# Nanobody mutations at the surface of a DUF2294 protein

The target is a DUF2294 family protein from Bacillaceae.

Target sequence: MSIISMYTQQSLKKDIAHLYNRVNQEIHGVGVKKQRIEIFDDRVIVFAQHKRVQTLQTLSKNFHHLILSVDSALIVEFKSLFKGQIEDTLHLKVKSILRDYDPDSEEACTIIYFNEY

Starting nanobody, numbered sequentially along the chain: EVQLVESGGGLVQPGGSLRLSCAASGRTYGIGVMAWYRQAPGKGRELVAGITINGDTNYADSVKGRFTISRDNAKNTLYLQMNSLRPEDTAVYYCAAVPLRYLLRNRNPDSVYIYWGQGTLVTVSS

A model of the two together, with the target as the first chain:
Amino acid sequence: MSIISMYTQQSLKKDIAHLYNRVNQEIHGVGVKKQRIEIFDDRVIVFAQHKRVQTLQTLSKNFHHLILSVDSALIVEFKSLFKGQIEDTLHLKVKSILRDYDPDSEEACTIIYFNEY
Amino acid sequence: EVQLVESGGGLVQPGGSLRLSCAASGRTYGIGVMAWYRQAPGKGRELVAGITINGDTNYADSVKGRFTISRDNAKNTLYLQMNSLRPEDTAVYYCAAVPLRYLLRNRNPDSVYIYWGQGTLVTVSS
Repeated sequence: MSIISMYTQQSLKKDIAHLYNRVNQEIHGVGVKKQRIEIFDDRVIVFAQHKRVQTLQTLSKNFHHLILSVDSALIVEFKSLFKGQIEDTLHLKVKSILRDYDPDSEEACTIIYFNEY
Repeated sequence: EVQLVESGGGLVQPGGSLRLSCAASGRTYGIGVMAWYRQAPGKGRELVAGITINGDTNYADSVKGRFTISRDNAKNTLYLQMNSLRPEDTAVYYCAAVPLRYLLRNRNPDSVYIYWGQGTLVTVSS
């Protein structure tokens, strides 16, 4: 048995998925409908689908600028919390997280850059 | 750079117990697997037990039921509780650690590196 085979890319994907789902529930109050994780040239990319925060779905068009501001703030909070969860649980230093969410398609993309390379 | 320092070795009678510790310091980010190896005189180094960052464990058949590996991720410390010791457990015990960063460089396998401690001697004899 090799020490190297005890923890694989699939193990890392599962751990990242778990942390992502926890943060998504905390920030958006909903679960992830579908998710795909790719490790690509020392980056981790998470594709996920989830609903927008329920309260924002009920606001009228007259509050468009407020809705945009809340959506942006939720992205900032997600990145901060997700970075903390990754560093605390996996002991991987995160250089940056890029993230965007499209409420019309319900698609999110999150890219994690690690500082150790 | 990760430094690993083992402690807790010594002389013990057959049937006795010892607890080994391994303190990790330096750049301890991304250590995904830690393990204990041992090397008896005139033999190769063999894996005794391993533990992942998630707490999943694996044991050599010769130590199952007698040895327990654990790690404290907050203290970056690895432990080996050794019970029901036998003379054949006599060896130098080494702490090993493997960083997760090799999983991020699929096309560049030279990133795989195992950090080793200097070892602690365990002698089991009457």

All structures here are computer models, and every effect on binding is predicted from them rather than measured.

## The CDR3 leucines

Does L103N give the binder better predicted affinity than the incumbent, the best design so far?

Result: No, far poorer than the starting design. Binder L103 rests against target Y7, T8, Q9 and L12, and its backbone hydrogen-bonds to Q9. The mutant cannot be placed reliably, possibly because a polar amide replaces leucine's nonpolar packing poorly.

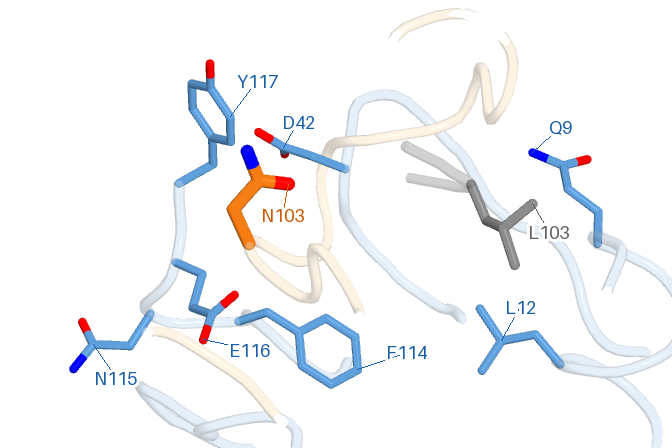
L103N overlaid on the earlier pose near target Q9 and L12, with the old side chain gray, the new one orange and target residues blue. These views use one predicted model apiece and draw its polar contacts as dashes; the description keeps to bonds found in a majority of the models.

Is the L104T mutant expected to keep, gain or lose binding?

Result: It is likely to lose a great deal. Binder L104 contacts target L12 and F114 and shares a backbone hydrogen bond with target D42. No dependable pose emerges with threonine, which may be too short and polar for this hydrophobic patch.

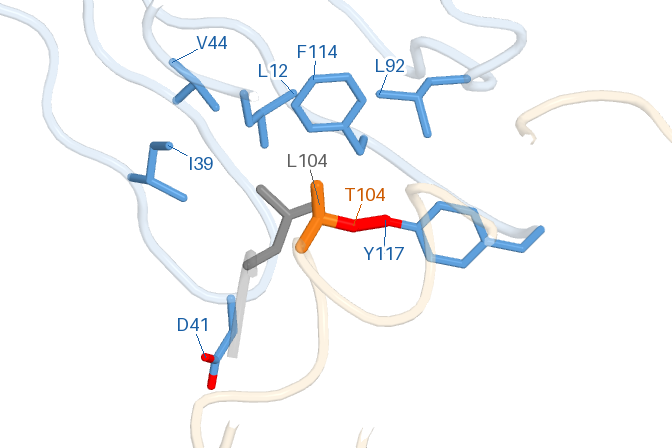
L104T among target L12, I39, L92 and F114.

Where does L103D land relative to the incumbent?

Result: Far below it in predicted binding, with no trustworthy pose. Aspartate puts a charge where leucine meets target Y7 and L12. Together with L103N, this suggests that the site disfavors small polar groups, which are costly to remove from water.

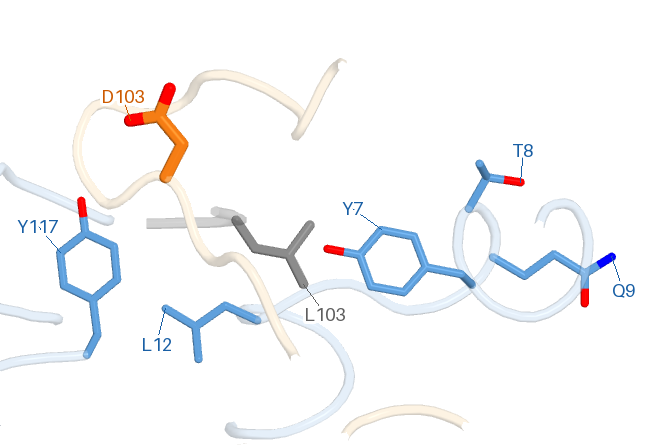
L103D beside target Y7, T8, Q9 and L12.

## Around target H91 and the N-terminal segment

True or false: G30P/R101K makes the nanobody a weaker binder.

Result: True, it is predicted to weaken. Binder G30 in CDR1 bonds backbone to backbone with target H91, while binder R101 in CDR3 lies against target Y117. Proline's rigid ring could disturb that bond, but the mutant's placement is uncertain and neither mutation is tested alone.

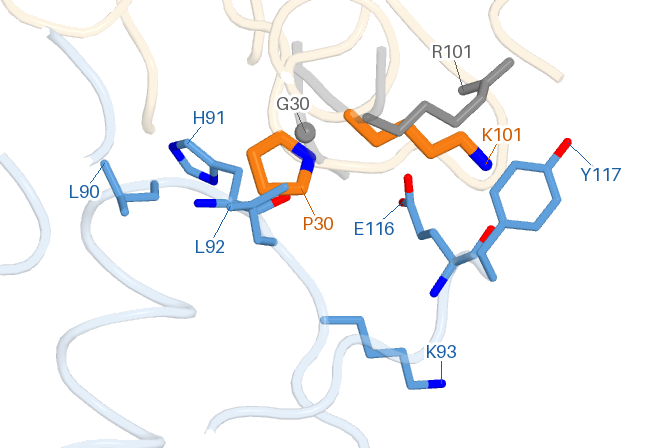
G30P/R101K overlaid on the earlier pose near target H91, E116 and Y117.

Judge the T52E mutant: does binding drop?

Result: Yes, modelled binding drops sharply. Binder T52 in CDR2 sits against target M6 and Y7. The mutant finds no convincing pose, perhaps because a longer, charged side chain fits badly against these largely nonpolar neighbors.

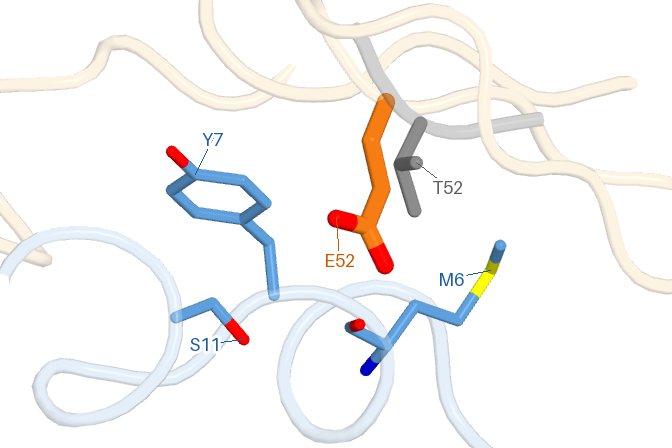
T52E with target M6, Y7 and S11.

Does binding survive A35Y/I51Y intact?

Result: No, it is expected to weaken greatly. Binder A35 in CDR1 contacts target I3, and binder I51 in CDR2 only grazes target M6. Tyrosines could crowd the interface or the nanobody's own fold, but there is no reliable pose, and either mutation could be responsible.

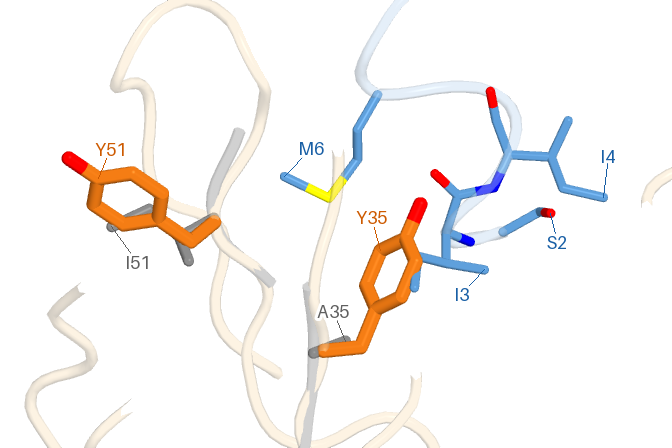
A35Y/I51Y overlaid on the earlier pose near target I3, I4 and M6.

## The rim of the interface

Does D56E/N106R give better affinity than the incumbent has?

Result: No, predicted affinity is about equal. Binder position 56 in CDR2 brushes target M6 before and after, as position 106 in CDR3 does target Q9. Such light contacts may leave room for longer side chains. Binder I53 and V112 lose their packing on target Y7 and I4, respectively, and the starting design remains the incumbent.

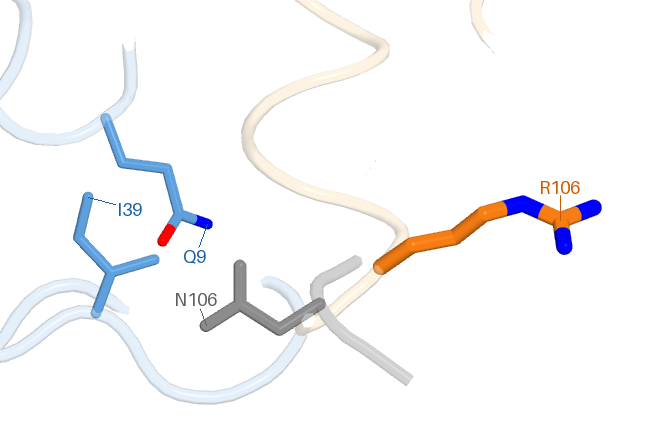
N106R near target Q9 and I39.

Should we expect Y29S/Y113P to keep, gain or lose binding?

Result: It is likely to gain. In CDR1, binder Y29 leans on target H91 and K93, whereas the small hydroxyl-bearing S29 hydrogen-bonds to the H91 backbone. Binder position 113 makes no lasting target contact either way, though proline might stiffen CDR3. Either mutation could account for the gain, which comes although binder I53 stops packing against target H91, and binder L103 against target Q9 and L12. Both are carried forward in the new incumbent.

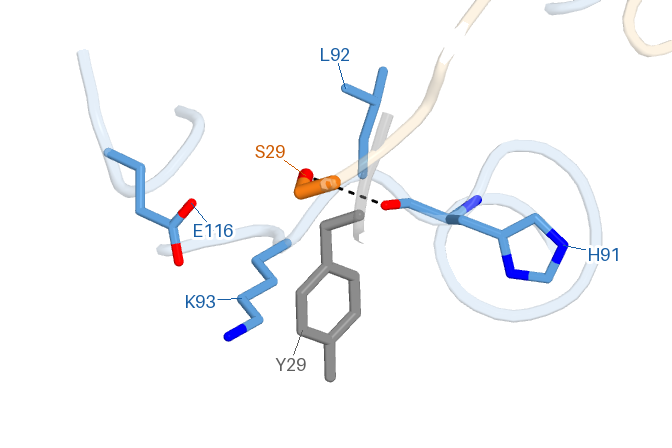
Y29S beside target H91, L92 and K93.

## Around target D15, I39 and the C-terminal tail

Where does R27E/N54D land relative to the incumbent?

Result: Below it in computed binding. Binder N54 in CDR2 hydrogen-bonds to target D15; D54 instead contacts target Y7 and D15, bringing like charges close. In CDR1, binder E27 gives up arginine's faint contact with target E116 and Y117. Repulsion from D15 is a plausible cause, although N54D is not isolated.

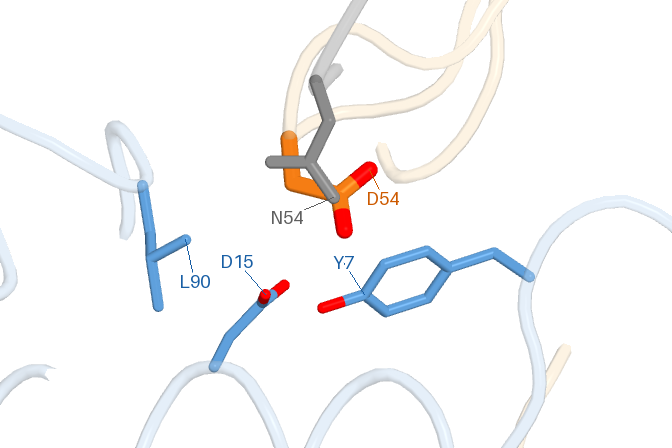
N54D with target Y7, D15 and L90.

True or false: L104Y/R107S weakens binding.

Result: True, and the predicted loss is large. In the incumbent, binder L104 nestles among target L12, I39, F114 and Y117, and binder R107 hydrogen-bonds to the backbone of target I39. The mutant has no credible pose. Tyrosine may be too bulky for leucine's place, and removing the arginine may also matter.

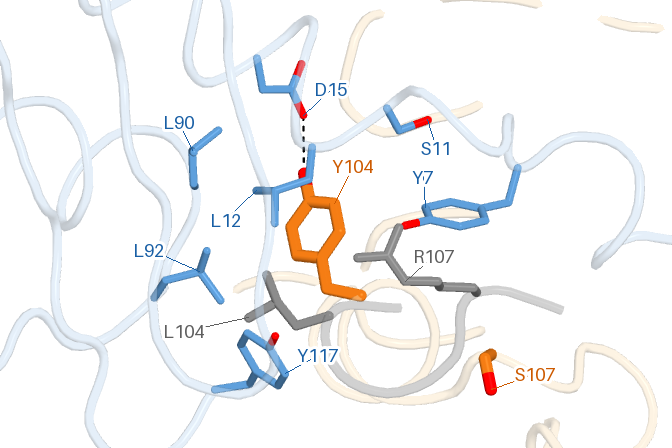
L104Y/R107S with target Y7, L12, L92 and Y117.

Judge the Y102D mutant: does binding drop?

Result: No, predicted binding climbs. Binder Y102 in CDR3 has no persistent target contact, and D102 merely skims target Y117. Its neighbor R101, however, gains a salt bridge with target D42 and packing against target L92 and F114. The benefit therefore seems indirect, perhaps through a loop shape that positions the arginine better. Y102D joins the incumbent.

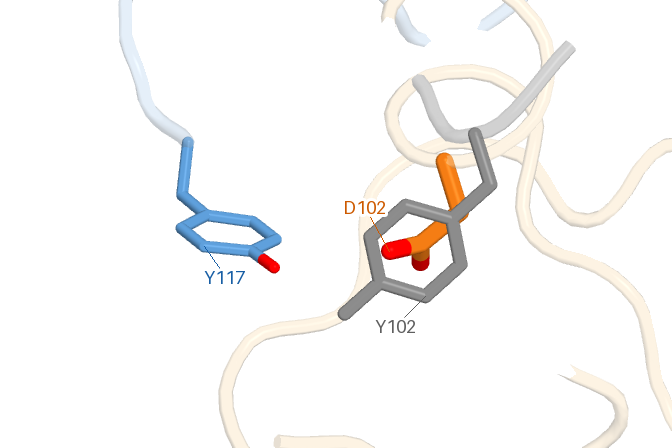
Y102D near target Y117.

## CDR1 and its neighboring loops

Does binding survive G30K intact?

Result: No, it weakens severely in the model. The backbone bond from binder G30 to target H91 gives way to glancing lysine contacts with target H91 and Y117. Binder L103 gains contact with target I4, but the binder's R27, Y37 and R101 lose, respectively, packing on target Y117, a hydrogen bond to I3 and the D42 salt bridge. Glycine's small size and flexibility may be what lets the backbones meet.

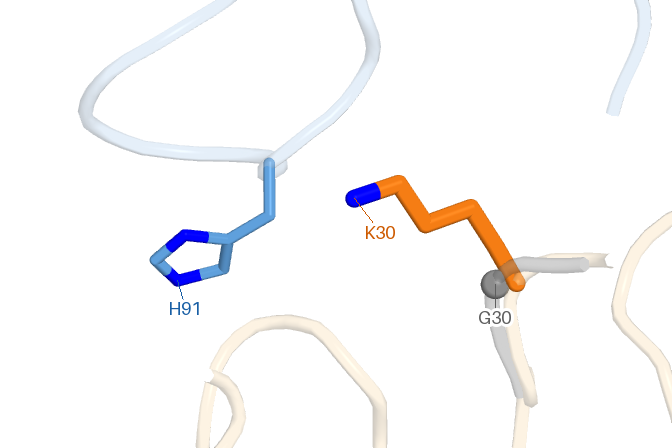
G30K near target H91, with the old binder overlaid on the new pose.

Does G30L/I53Y give better affinity than the incumbent has?

Result: No, far poorer predicted affinity. Binder L30 meets target L92 and E116 but lacks the H91 backbone bond. Binder Y53 keeps isoleucine's contacts with target Y7 and L90 and adds a hydrogen bond to Y7. CDR3 contacts shift too: binder R101, for example, packs against target E116 instead of L92 and F114. Given G30K, losing glycine is the likelier cause, though I53Y may contribute.

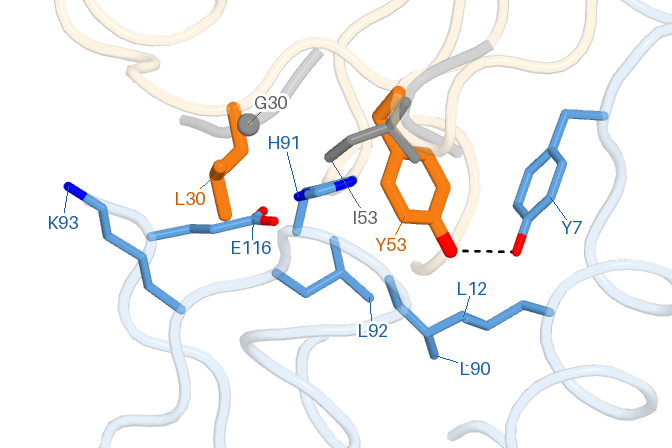
G30L/I53Y near target Y7, L90, H91 and L92, with the old binder overlaid on the new pose.

Is V33T/D102Y expected to keep, gain or lose binding?

Result: It is likely to lose heavily. Binder V33 touches target I3, M6 and Y7; the similarly shaped but polar threonine keeps only I3 and M6. Binder position 102 loses its light touch on target Y117, G30 its bond to target H91, and L100 its packing against target Y7 and L90. Because D102Y undoes an earlier gain, V33T cannot take all the blame on this evidence.

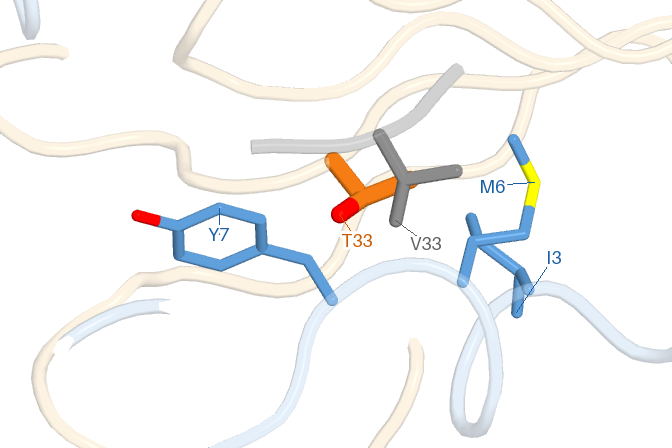
V33T against target I3, M6 and Y7.

## Along the target from I3 to D15

Where does L103W/R107K land relative to the incumbent?

Result: Far below it in predicted binding. Binder W103 still touches target T8 and Q9 but lacks leucine's Y7 contact and backbone bond to Q9. Binder K107 loses arginine's light contacts with target Q9, I39 and F40. Some contacts appear elsewhere, but binder L100 parts from target L90, and binder R101 and L104 from target L92. The large indole may displace CDR3, though the lysine's share is unknown.

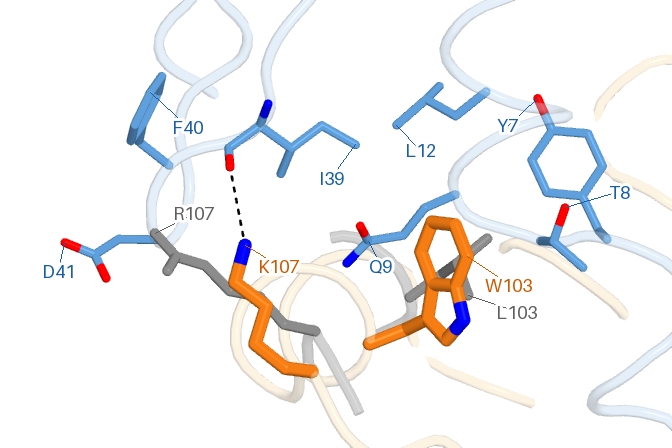
L103W/R107K with target Y7, T8, Q9, I39 and F40.

True or false: N54M/I114A makes the nanobody a weaker binder.

Result: True, it is predicted to be much weaker. Binder N54 hydrogen-bonds to target D15, and binder I114 in CDR3 lies against target I3 and I4. Methionine's side chain cannot donate that bond, and alanine offers less nonpolar surface. Either could matter, but the mutant's pose is too uncertain to tell.

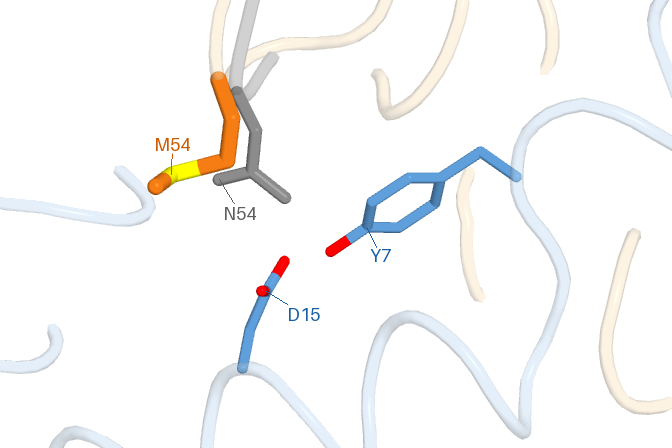
N54M overlaid on the earlier pose near target Y7 and D15.

## The whole interface

The best design carries Y29S/Y102D/Y113P. Its interface is confidently modelled, and its predicted binding is far better than the starting nanobody's.

Final sequence: EVQLVESGGGLVQPGGSLRLSCAASGRTSGIGVMAWYRQAPGKGRELVAGITINGDTNYADSVKGRFTISRDNAKNTLYLQMNSLRPEDTAVYYCAAVPLRDLLRNRNPDSVPIYWGQGTLVTVSS

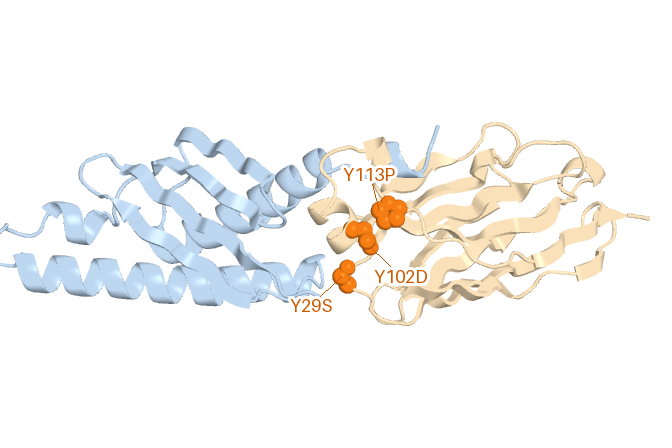
The final complex, with the target pale blue, the binder pale orange and the Y29S/Y102D/Y113P side chains as orange spheres.

The predictions favor a binder that covers the target's hydrophobic surfaces with closely fitting side chains. Leucine suits binder position 103, against target Y7 to Q9, and position 104, against target L12, I39, L92 and F114. Binder V33, A35, T52 and I114 cover the target's N-terminal segment with compact, uncharged groups, although only T52 is tested alone.

The favored polar contacts join the backbones of binder G30 and target H91, the neutral amide of binder N54 and target D15, and binder R101 and target D42 and E116. Binder R105 also forms a salt bridge with E116. At the rim, the models prefer aspartate at binder position 102, and S29 with P113 as a pair.

The predictions argue against small polar replacements for the two leucines, glutamate at 52 and replacing G30. Less firmly, because the evidence comes from paired mutations, they also disfavor large aromatics at 35, 103 or 104 and a negative charge facing target D15.